Scientist: How does an antibody grip a mostly helical surface where acidic side chains and lysines are mixed with hydrophobic ones? That is the problem at this site on bacterial 2-oxo-4-hydroxy-4-carboxy-5-ureidoimidazoline decarboxylase.

The target sequence: MTIETLNGLDSSEAAAQFNLCCGATNWIKIMNQSRPFQNKKELFQKAESIWLSLSSEDWLEAFTHHPKIGNINSLRKKFQNTKSISKNEQSGVNNATESTLKNLAESNQLYEDKFGFIFIVCATGKSSDEMLALIKMRLNNNAKIEMQNAAKEQNKITQLRLKTLLL

The starting antibody Fv: VH: EVQLQQSGAELVKPGASVKLSCTASGFTVGSYPIHWVKQRPEKGLEWIGRIFPNYDLTKYDPKFQDKATITADTSSNTAYLQLSSLTSEDTAVYYCAGQRKNALLYWGQGTTLTVSS VL: DIQMTQSPASLSASVGETVTITCRASGNINGYLAWYQQKQGKSPQLLVYNANNLLDGVPSRFSGSGSGTQYSLKINSLQPEDFGSYYCQHAKNKTATFGGGTKLEIK

A model of the two together, with the target as the first chain:
Amino acid sequence: MTIETLNGLDSSEAAAQFNLCCGATNWIKIMNQSRPFQNKKELFQKAESIWLSLSSEDWLEAFTHHPKIGNINSLRKKFQNTKSISKNEQSGVNNATESTLKNLAESNQLYEDKFGFIFIVCATGKSSDEMLALIKMRLNNNAKIEMQNAAKEQNKITQLRLKTLLL
Amino acid sequence: EVQLQQSGAELVKPGASVKLSCTASGFTVGSYPIHWVKQRPEKGLEWIGRIFPNYDLTKYDPKFQDKATITADTSSNTAYLQLSSLTSEDTAVYYCAGQRKNALLYWGQGTTLTVSS
Amino acid sequence: DIQMTQSPASLSASVGETVTITCRASGNINGYLAWYQQKQGKSPQLLVYNANNLLDGVPSRFSGSGSGTQYSLKINSLQPEDFGSYYCQHAKNKTATFGGGTKLEIK
């Protein structure tokens, strides 16, 4: 939709659209109150600044809106987008992917056990091996630092979802 | 396996305070929210509040905000519920529960509190 | 604060019957709802989380459904061990509110 259309939605319709981008109730409220936006640049800048100014409680609210994606079945769905790959290539990729998917599933469980929320990462363009390296590095962080890292990754996800909304 | 072991039954007089404990094993108290739930006979379950110690986050139902104090000691892996100015309305079973999967997955055995003259 | 209205308050059914317990939220809770079973004298036990995810080890005759403000727990082919009390709960991080409960009695 266009910026003009978004600005023209009633309050409940706009809240529903913002909820698709980020599930923090206070973010949705303040974004809705910030309409009308003059252009996409202003919208993206306000979306980020509002998000980063929220409390840890607001951030945790948003993190709980993600479906659980760290189990092996969810990881298969995410990394098995190989419909155009030949059967032989898919067999080789499946073997390496299965070992990496198992390690990812284990690492995601360790992450949740340590931090009390799921691993939040903007995964666009990342391989399963890159994802495994990232989660292993972030597992070493202190909890308050990792909350900040997760909030930054959520902002990237929110920005991508807003771009999709405004196509 | 996860276990939440609660302190024993308490018999106390009106006007006193009590501090109930919930010690976890297989579950790190600092890393997950610990909730406290009250159950009076025939009244169902009432959420009191929860603590998320690693982030210094504590939240209460408004009904309990002046009644309850929830704390934790991560070194002993123990959460606490302190109840003040006790009345007969505070007579109940009190549960601690550990949050996983956006729900109360692990439950303590409950502590019976009786407030009686 | 979100209020949870659970119905019925009590329910009698025979072994082998199918029963449905409902829970209505005063505002949209986006599927962040849990169901618990409590047998007399015991702690509650989680059955369903996030509206429709059955906890591992819970019998498949239990199922959760719903969205928005309306949610249900269905028990197919009721067994003698299913009697007790059932509670819904809004399980979002900001508040956690229980429904009033449903006492299920087996005839």

Colleague: It has to pair charges while covering nonpolar surface. All the structures and outcomes we discuss are computed by a model, and none is measured. Numbering runs sequentially along each chain. Antibody residues carry a VH or VL label, and the rest belong to the target.

Scientist: The first round puts proline in place of VH Leu57 and serine in place of VL Asn93. What happens?

Colleague: The variant is a far poorer predicted binder than the start. VH Leu57, in CDR-H2, rests against target Ser56 and Glu57, while VL Asn93, in CDR-L3, hydrogen-bonds to the Leu60 backbone. After the mutations, the model cannot place the antibody reliably. Proline may distort its loop, but this round cannot separate the two changes.

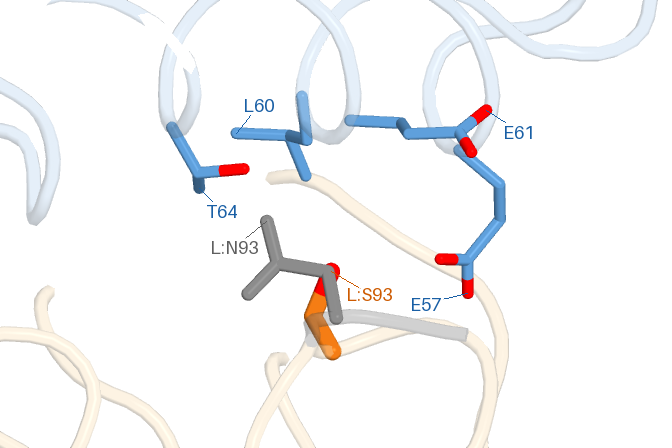
Serine in place of VL Asn93, overlaid on the earlier pose near target Glu57, Leu60, Glu61 and Thr64, with the old side chain gray, the new one orange and the target blue. These views use one predicted model apiece and draw its polar contacts as dashes; the text follows the consensus of the predictions, so the two can differ.

Scientist: What about phenylalanine in place of VH Leu57, alone?

Colleague: The predicted effect is strongly negative, and again no dependable binding geometry emerges. Both side chains are hydrophobic, so I infer that the space beside Ser56 and Glu57 suits branched leucine better than a broad, rigid ring.

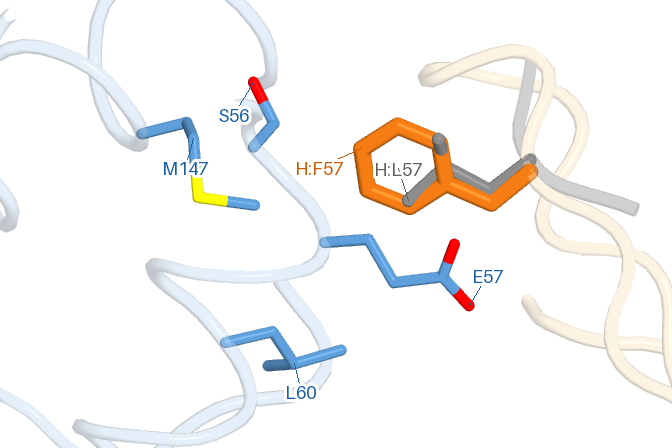
Phenylalanine in place of VH Leu57, with target Ser56, Glu57, Leu60 and Met147.

Scientist: And serine in place of VH Arg100, in CDR-H3?

Colleague: That is a much poorer predicted binder. The arginine forms a salt bridge with target Asp113, and without it the antibody's placement becomes uncertain. Serine has neither the charge nor the reach, which plausibly explains the loss. The starting design remains the current lead.

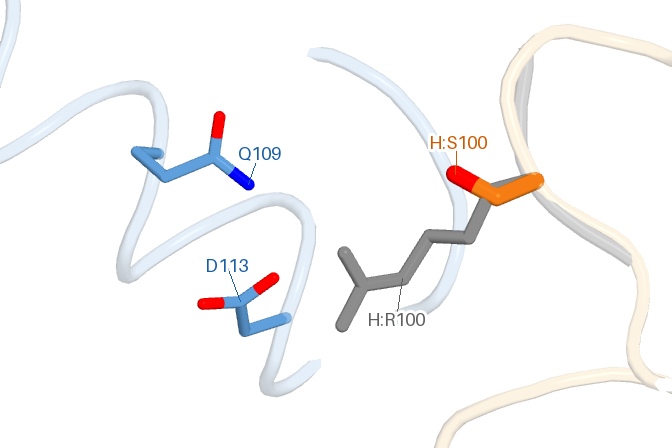
Serine in place of VH Arg100, overlaid on the earlier pose near target Gln109 and Asp113.

Scientist: Next come serine in place of VH Pro53 and serine in place of VL Asn93. How does the pair fare?

Colleague: It is a better predicted binder and becomes the current lead, carrying both mutations forward. VH position 53 has no consistent target contact before or after, though removing proline could relax CDR-H2. At VL position 93, the hydrogen bond moves from the backbone of Leu60 to that of Glu61. Neither mutation can take sole credit, but this serine is evidently compatible with the site, which casts suspicion on the proline in round one.

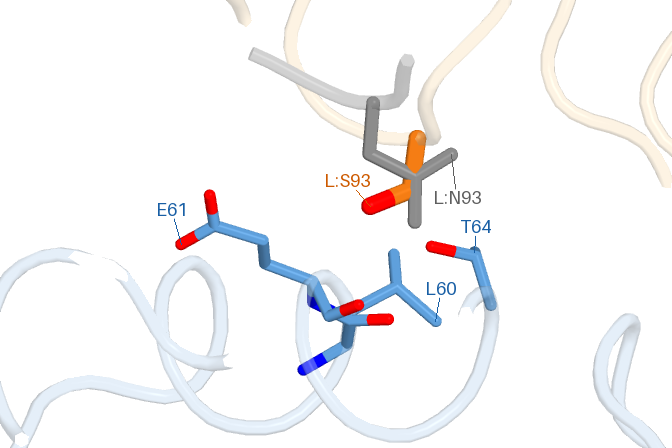
Serine in place of VL Asn93, with target Leu60, Glu61 and Thr64.

Scientist: What does proline in place of VH Ser31 do in CDR-H1?

Colleague: Its predicted effect is negative. The serine only grazes the target from Asp113 to Gly116, whereas proline packs against Phe115. Contacts shift nearby, with VH Phe52 losing Gly116 and VH Tyr55 trading Lys144 for Leu60. The rigid ring may gain its contact by unsettling these neighbors.

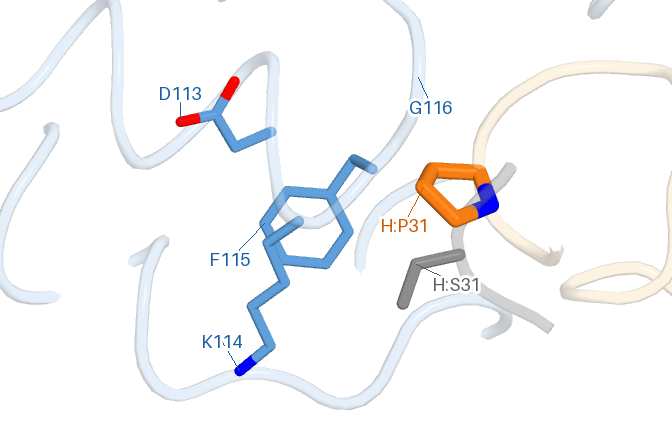
Proline in place of VH Ser31, with target Asp113, Lys114, Phe115 and Gly116.

Scientist: One position along, how about arginine in place of VH Tyr32?

Colleague: This gives a better predicted binder, and the current lead now includes it. Like the tyrosine, the arginine only brushes Asp113 in this model. However, VH Ser31 gains a backbone-to-backbone hydrogen bond with Gly116, and VH Arg100 gains a hydrogen bond to Gln109. Positive charge near the aspartate may help, as may the repositioned loops.

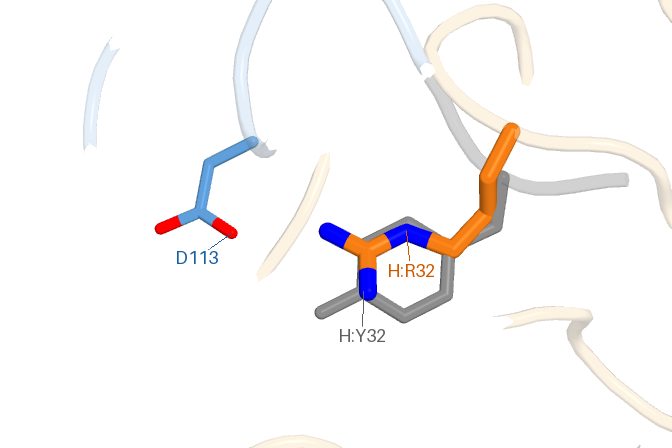
Arginine in place of VH Tyr32, with target Asp113.

Scientist: Suppose we have threonine in place of VH Ser31 and tyrosine in place of VH Arg32?

Colleague: The predicted effect is large and negative. The restored tyrosine packs against Asp113 and Gly116 and hydrogen-bonds to the Glu112 backbone. Yet the threonine lacks the serine's bond to Gly116, and VH Arg100 lets go of Gln109. Lost charge and the threonine's extra methyl could both contribute, so I cannot blame either alone.

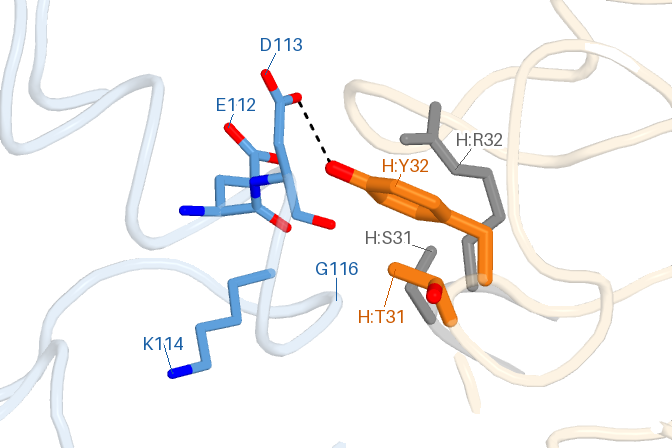
Threonine in place of VH Ser31 and tyrosine in place of VH Arg32, with target Glu112, Asp113, Lys114 and Gly116.

Scientist: How does glutamate in place of VH Leu57 compare with the current lead?

Colleague: It is a poorer predicted binder. Packing against Ser56 and Glu57 gives way to a carboxylate close to that same target glutamate, where repulsion is likely. VL Lys92 also loses a hydrogen bond to His65. Together with the proline and phenylalanine results, this suggests that both leucine's shape and its neutrality matter.

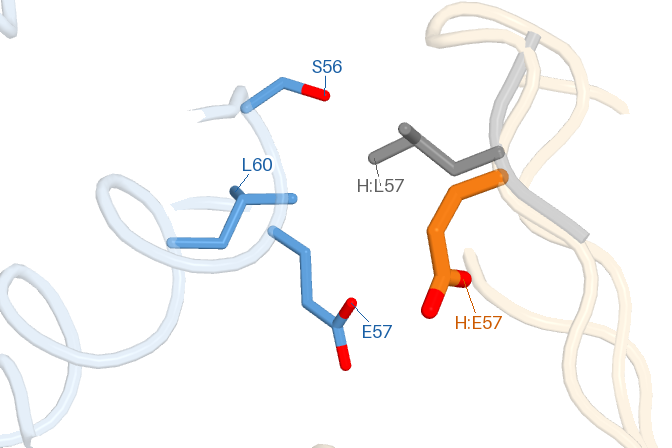
Glutamate in place of VH Leu57, with target Ser56, Glu57 and Leu60.

Scientist: And leucine in place of VH Phe52, also in CDR-H2?

Colleague: A far poorer predicted binder results. The phenylalanine lies against Leu60 and Gly116, and with leucine the model finds no trustworthy arrangement. Glycine has no side chain and leaves its backbone exposed, so a flat ring probably covers it in a way leucine cannot.

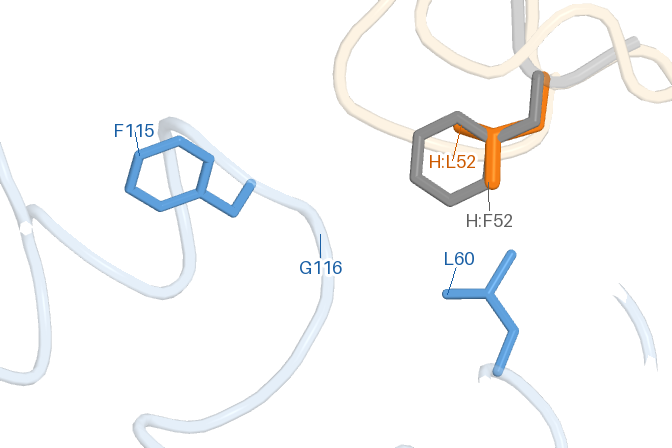
Leucine in place of VH Phe52, with target Leu60, Phe115 and Gly116.

Scientist: Over in CDR-L3, what comes of serine in place of VL Lys92?

Colleague: The predicted effect is positive, making this the current lead. The lysine has a salt bridge with Glu61 and both hydrogen-bonds to and packs against His65, while serine makes no lasting contact. VL Tyr32 takes over, giving up the Thr64 backbone to hydrogen-bond with Glu61 and His65 and pack against Glu61. The shorter side chain may make room for it. VH Arg100 loses its links to Gln109 and Asp113, so that salt bridge alone may not explain round three.

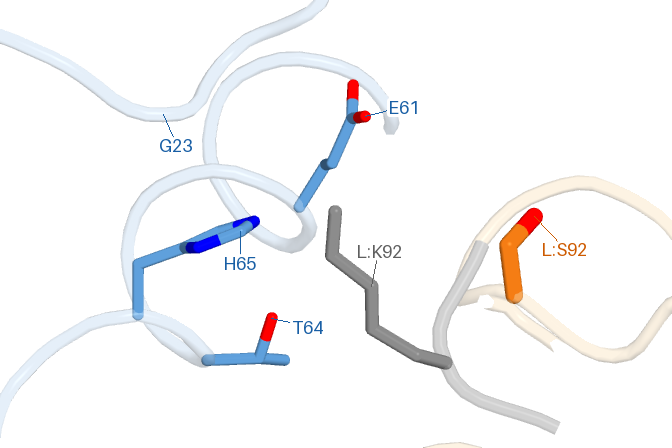
Serine in place of VL Lys92, with target Gly23, Glu61, Thr64 and His65.

Scientist: What about phenylalanine in place of VH Asp56?

Colleague: That makes a much poorer predicted binder. The aspartate pairs with target Lys144, while the ring finds no stable partner. VH Tyr55 also comes off Lys144, and VL Tyr32 off Glu61, although VH Arg100 regains Asp113. The salt bridge may both supply attraction and hold the lysine against VH Tyr55.

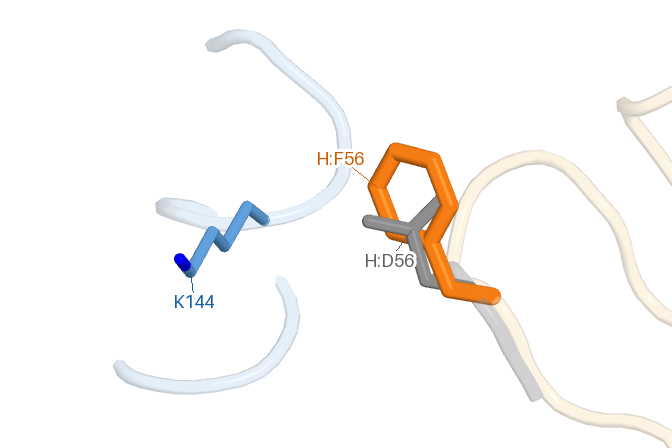
Phenylalanine in place of VH Asp56, with target Lys144.

Scientist: Next door, what does asparagine in place of VH Tyr55 do?

Colleague: Its predicted effect is sharply negative. The tyrosine nestles among Phe115, Phe117, Ala143, Lys144 and Met147, and hydrogen-bonds to the Phe115 backbone. With asparagine, the modelled complex is no longer reliable. A small amide presumably cannot fill that largely nonpolar space or reach the same backbone partner.

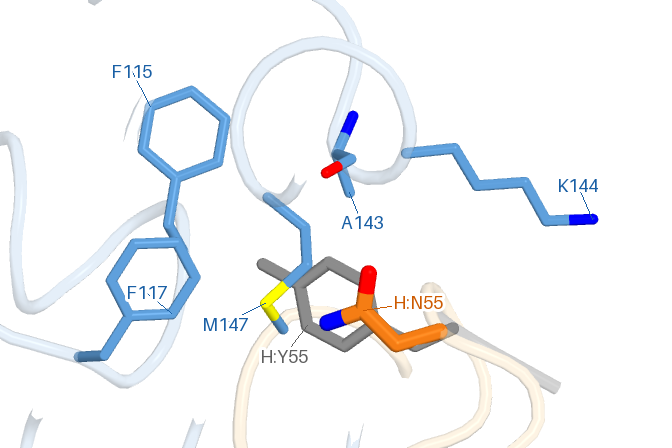
Asparagine in place of VH Tyr55, with target Phe115, Phe117, Ala143, Lys144 and Met147.

Scientist: And phenylalanine in place of VL Asn30, in CDR-L1?

Colleague: The predicted effect is roughly neutral, so the current lead keeps asparagine. That residue hardly reaches Thr25, whereas the ring packs against Ala15, Asn19, Thr25 and Ile28. The CDR-H3 loop gains contacts with Gln109 and Thr64, but VL Tyr32 loses Glu61. The gains and losses may simply cancel.

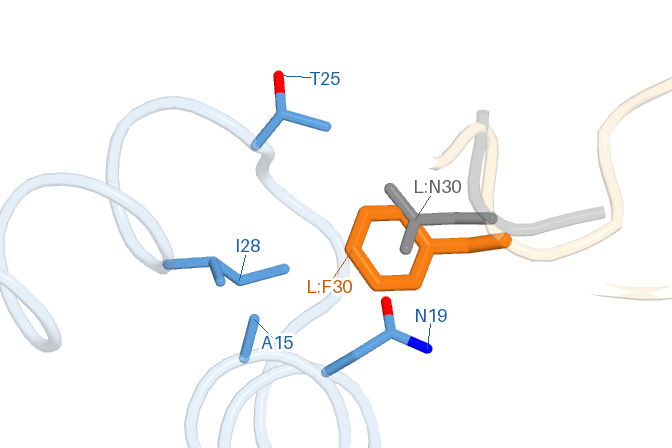
Phenylalanine in place of VL Asn30, with the old binder overlaid on the new pose near target Ala15, Asn19, Thr25 and Ile28.

Scientist: How does tryptophan in place of VH Ser31 turn out?

Colleague: It is a poorer predicted binder. In the current lead, the serine hydrogen-bonds to the Asp113 backbone, and tryptophan exchanges that for packing against Asp113 and Lys114. Despite some gains elsewhere, VL Tyr32 loses Glu61 and VL Ser93 loses its bond to the Glu57 backbone. Considering proline and threonine too, I infer that a small, unbranched residue fits best here.

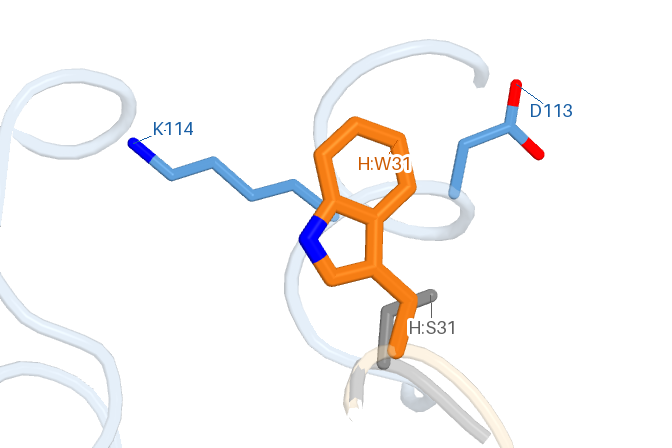
Tryptophan in place of VH Ser31, with target Asp113 and Lys114.

Scientist: What about glutamate in place of VH Asn54?

Colleague: The predicted effect is negative. Both residues rest against Ala143, so the local contacts do not explain it. Farther away, VL Tyr32 loses its hold on Glu61 and shifts its His65 bond to the backbone, while CDR-H3 picks up Asp113 and Thr64. That could reflect a less favorable seating of the antibody.

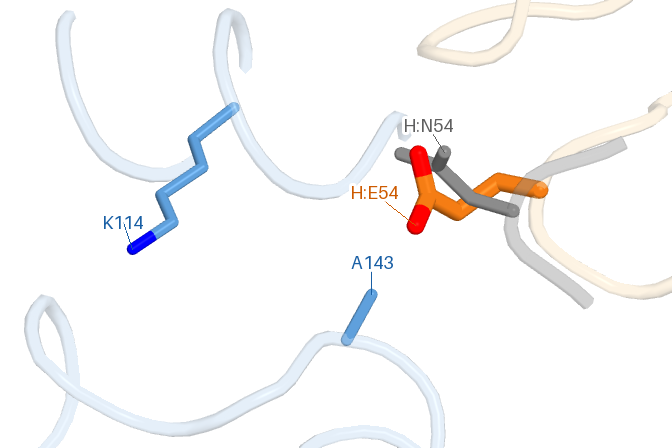
Glutamate in place of VH Asn54, with target Lys114 and Ala143.

Scientist: Which design comes out best overall?

Colleague: The lead from round ten, a far better predicted binder than the start, with a confidently modelled interface. It carries arginine in place of VH Tyr32 and serine in place of VH Pro53, VL Lys92 and VL Asn93.

Its sequence: VH: EVQLQQSGAELVKPGASVKLSCTASGFTVGSRPIHWVKQRPEKGLEWIGRIFSNYDLTKYDPKFQDKATITADTSSNTAYLQLSSLTSEDTAVYYCAGQRKNALLYWGQGTTLTVSS VL: DIQMTQSPASLSASVGETVTITCRASGNINGYLAWYQQKQGKSPQLLVYNANNLLDGVPSRFSGSGSGTQYSLKINSLQPEDFGSYYCQHASSKTATFGGGTKLEIK

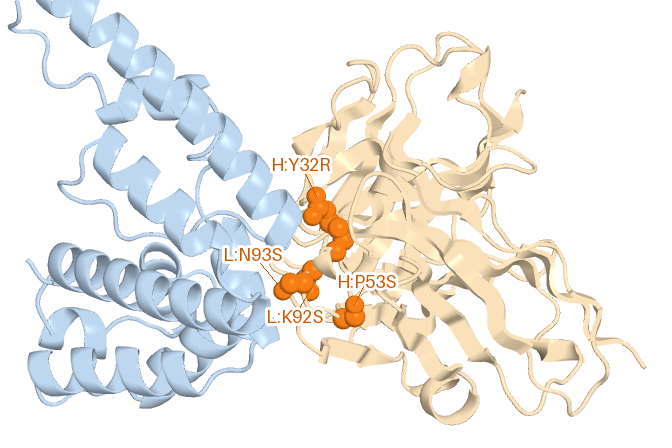
The whole final complex, with the target pale blue, the binder pale orange and the side chains that differ from the start as orange spheres.

Scientist: So what does this target want from a binder?

Colleague: The predictions favor a closely fitted CDR-H2: aromatic VH Phe52 over Leu60 and Gly116, VH Tyr55 among Phe115, Phe117 and Met147, acidic VH Asp56 at Lys144, and neutral VH Leu57 beside Glu57. They favor arginine at VH positions 32 and 100, with VH Arg32 forming the salt bridge to Asp113 in the final model. VH Arg50 pairs with Glu57 and VL Lys94 with Asp58 and Glu61, though neither is tested by mutation.

Small serines are favored at VH position 31 and VL position 92, the latter apparently letting VL Tyr32 engage Glu61 and His65. The predictions argue against removing the CDR-H2 rings or its aspartate, putting glutamate at VH position 54 or 57, and forcing bulk or proline into VH position 31 or 57.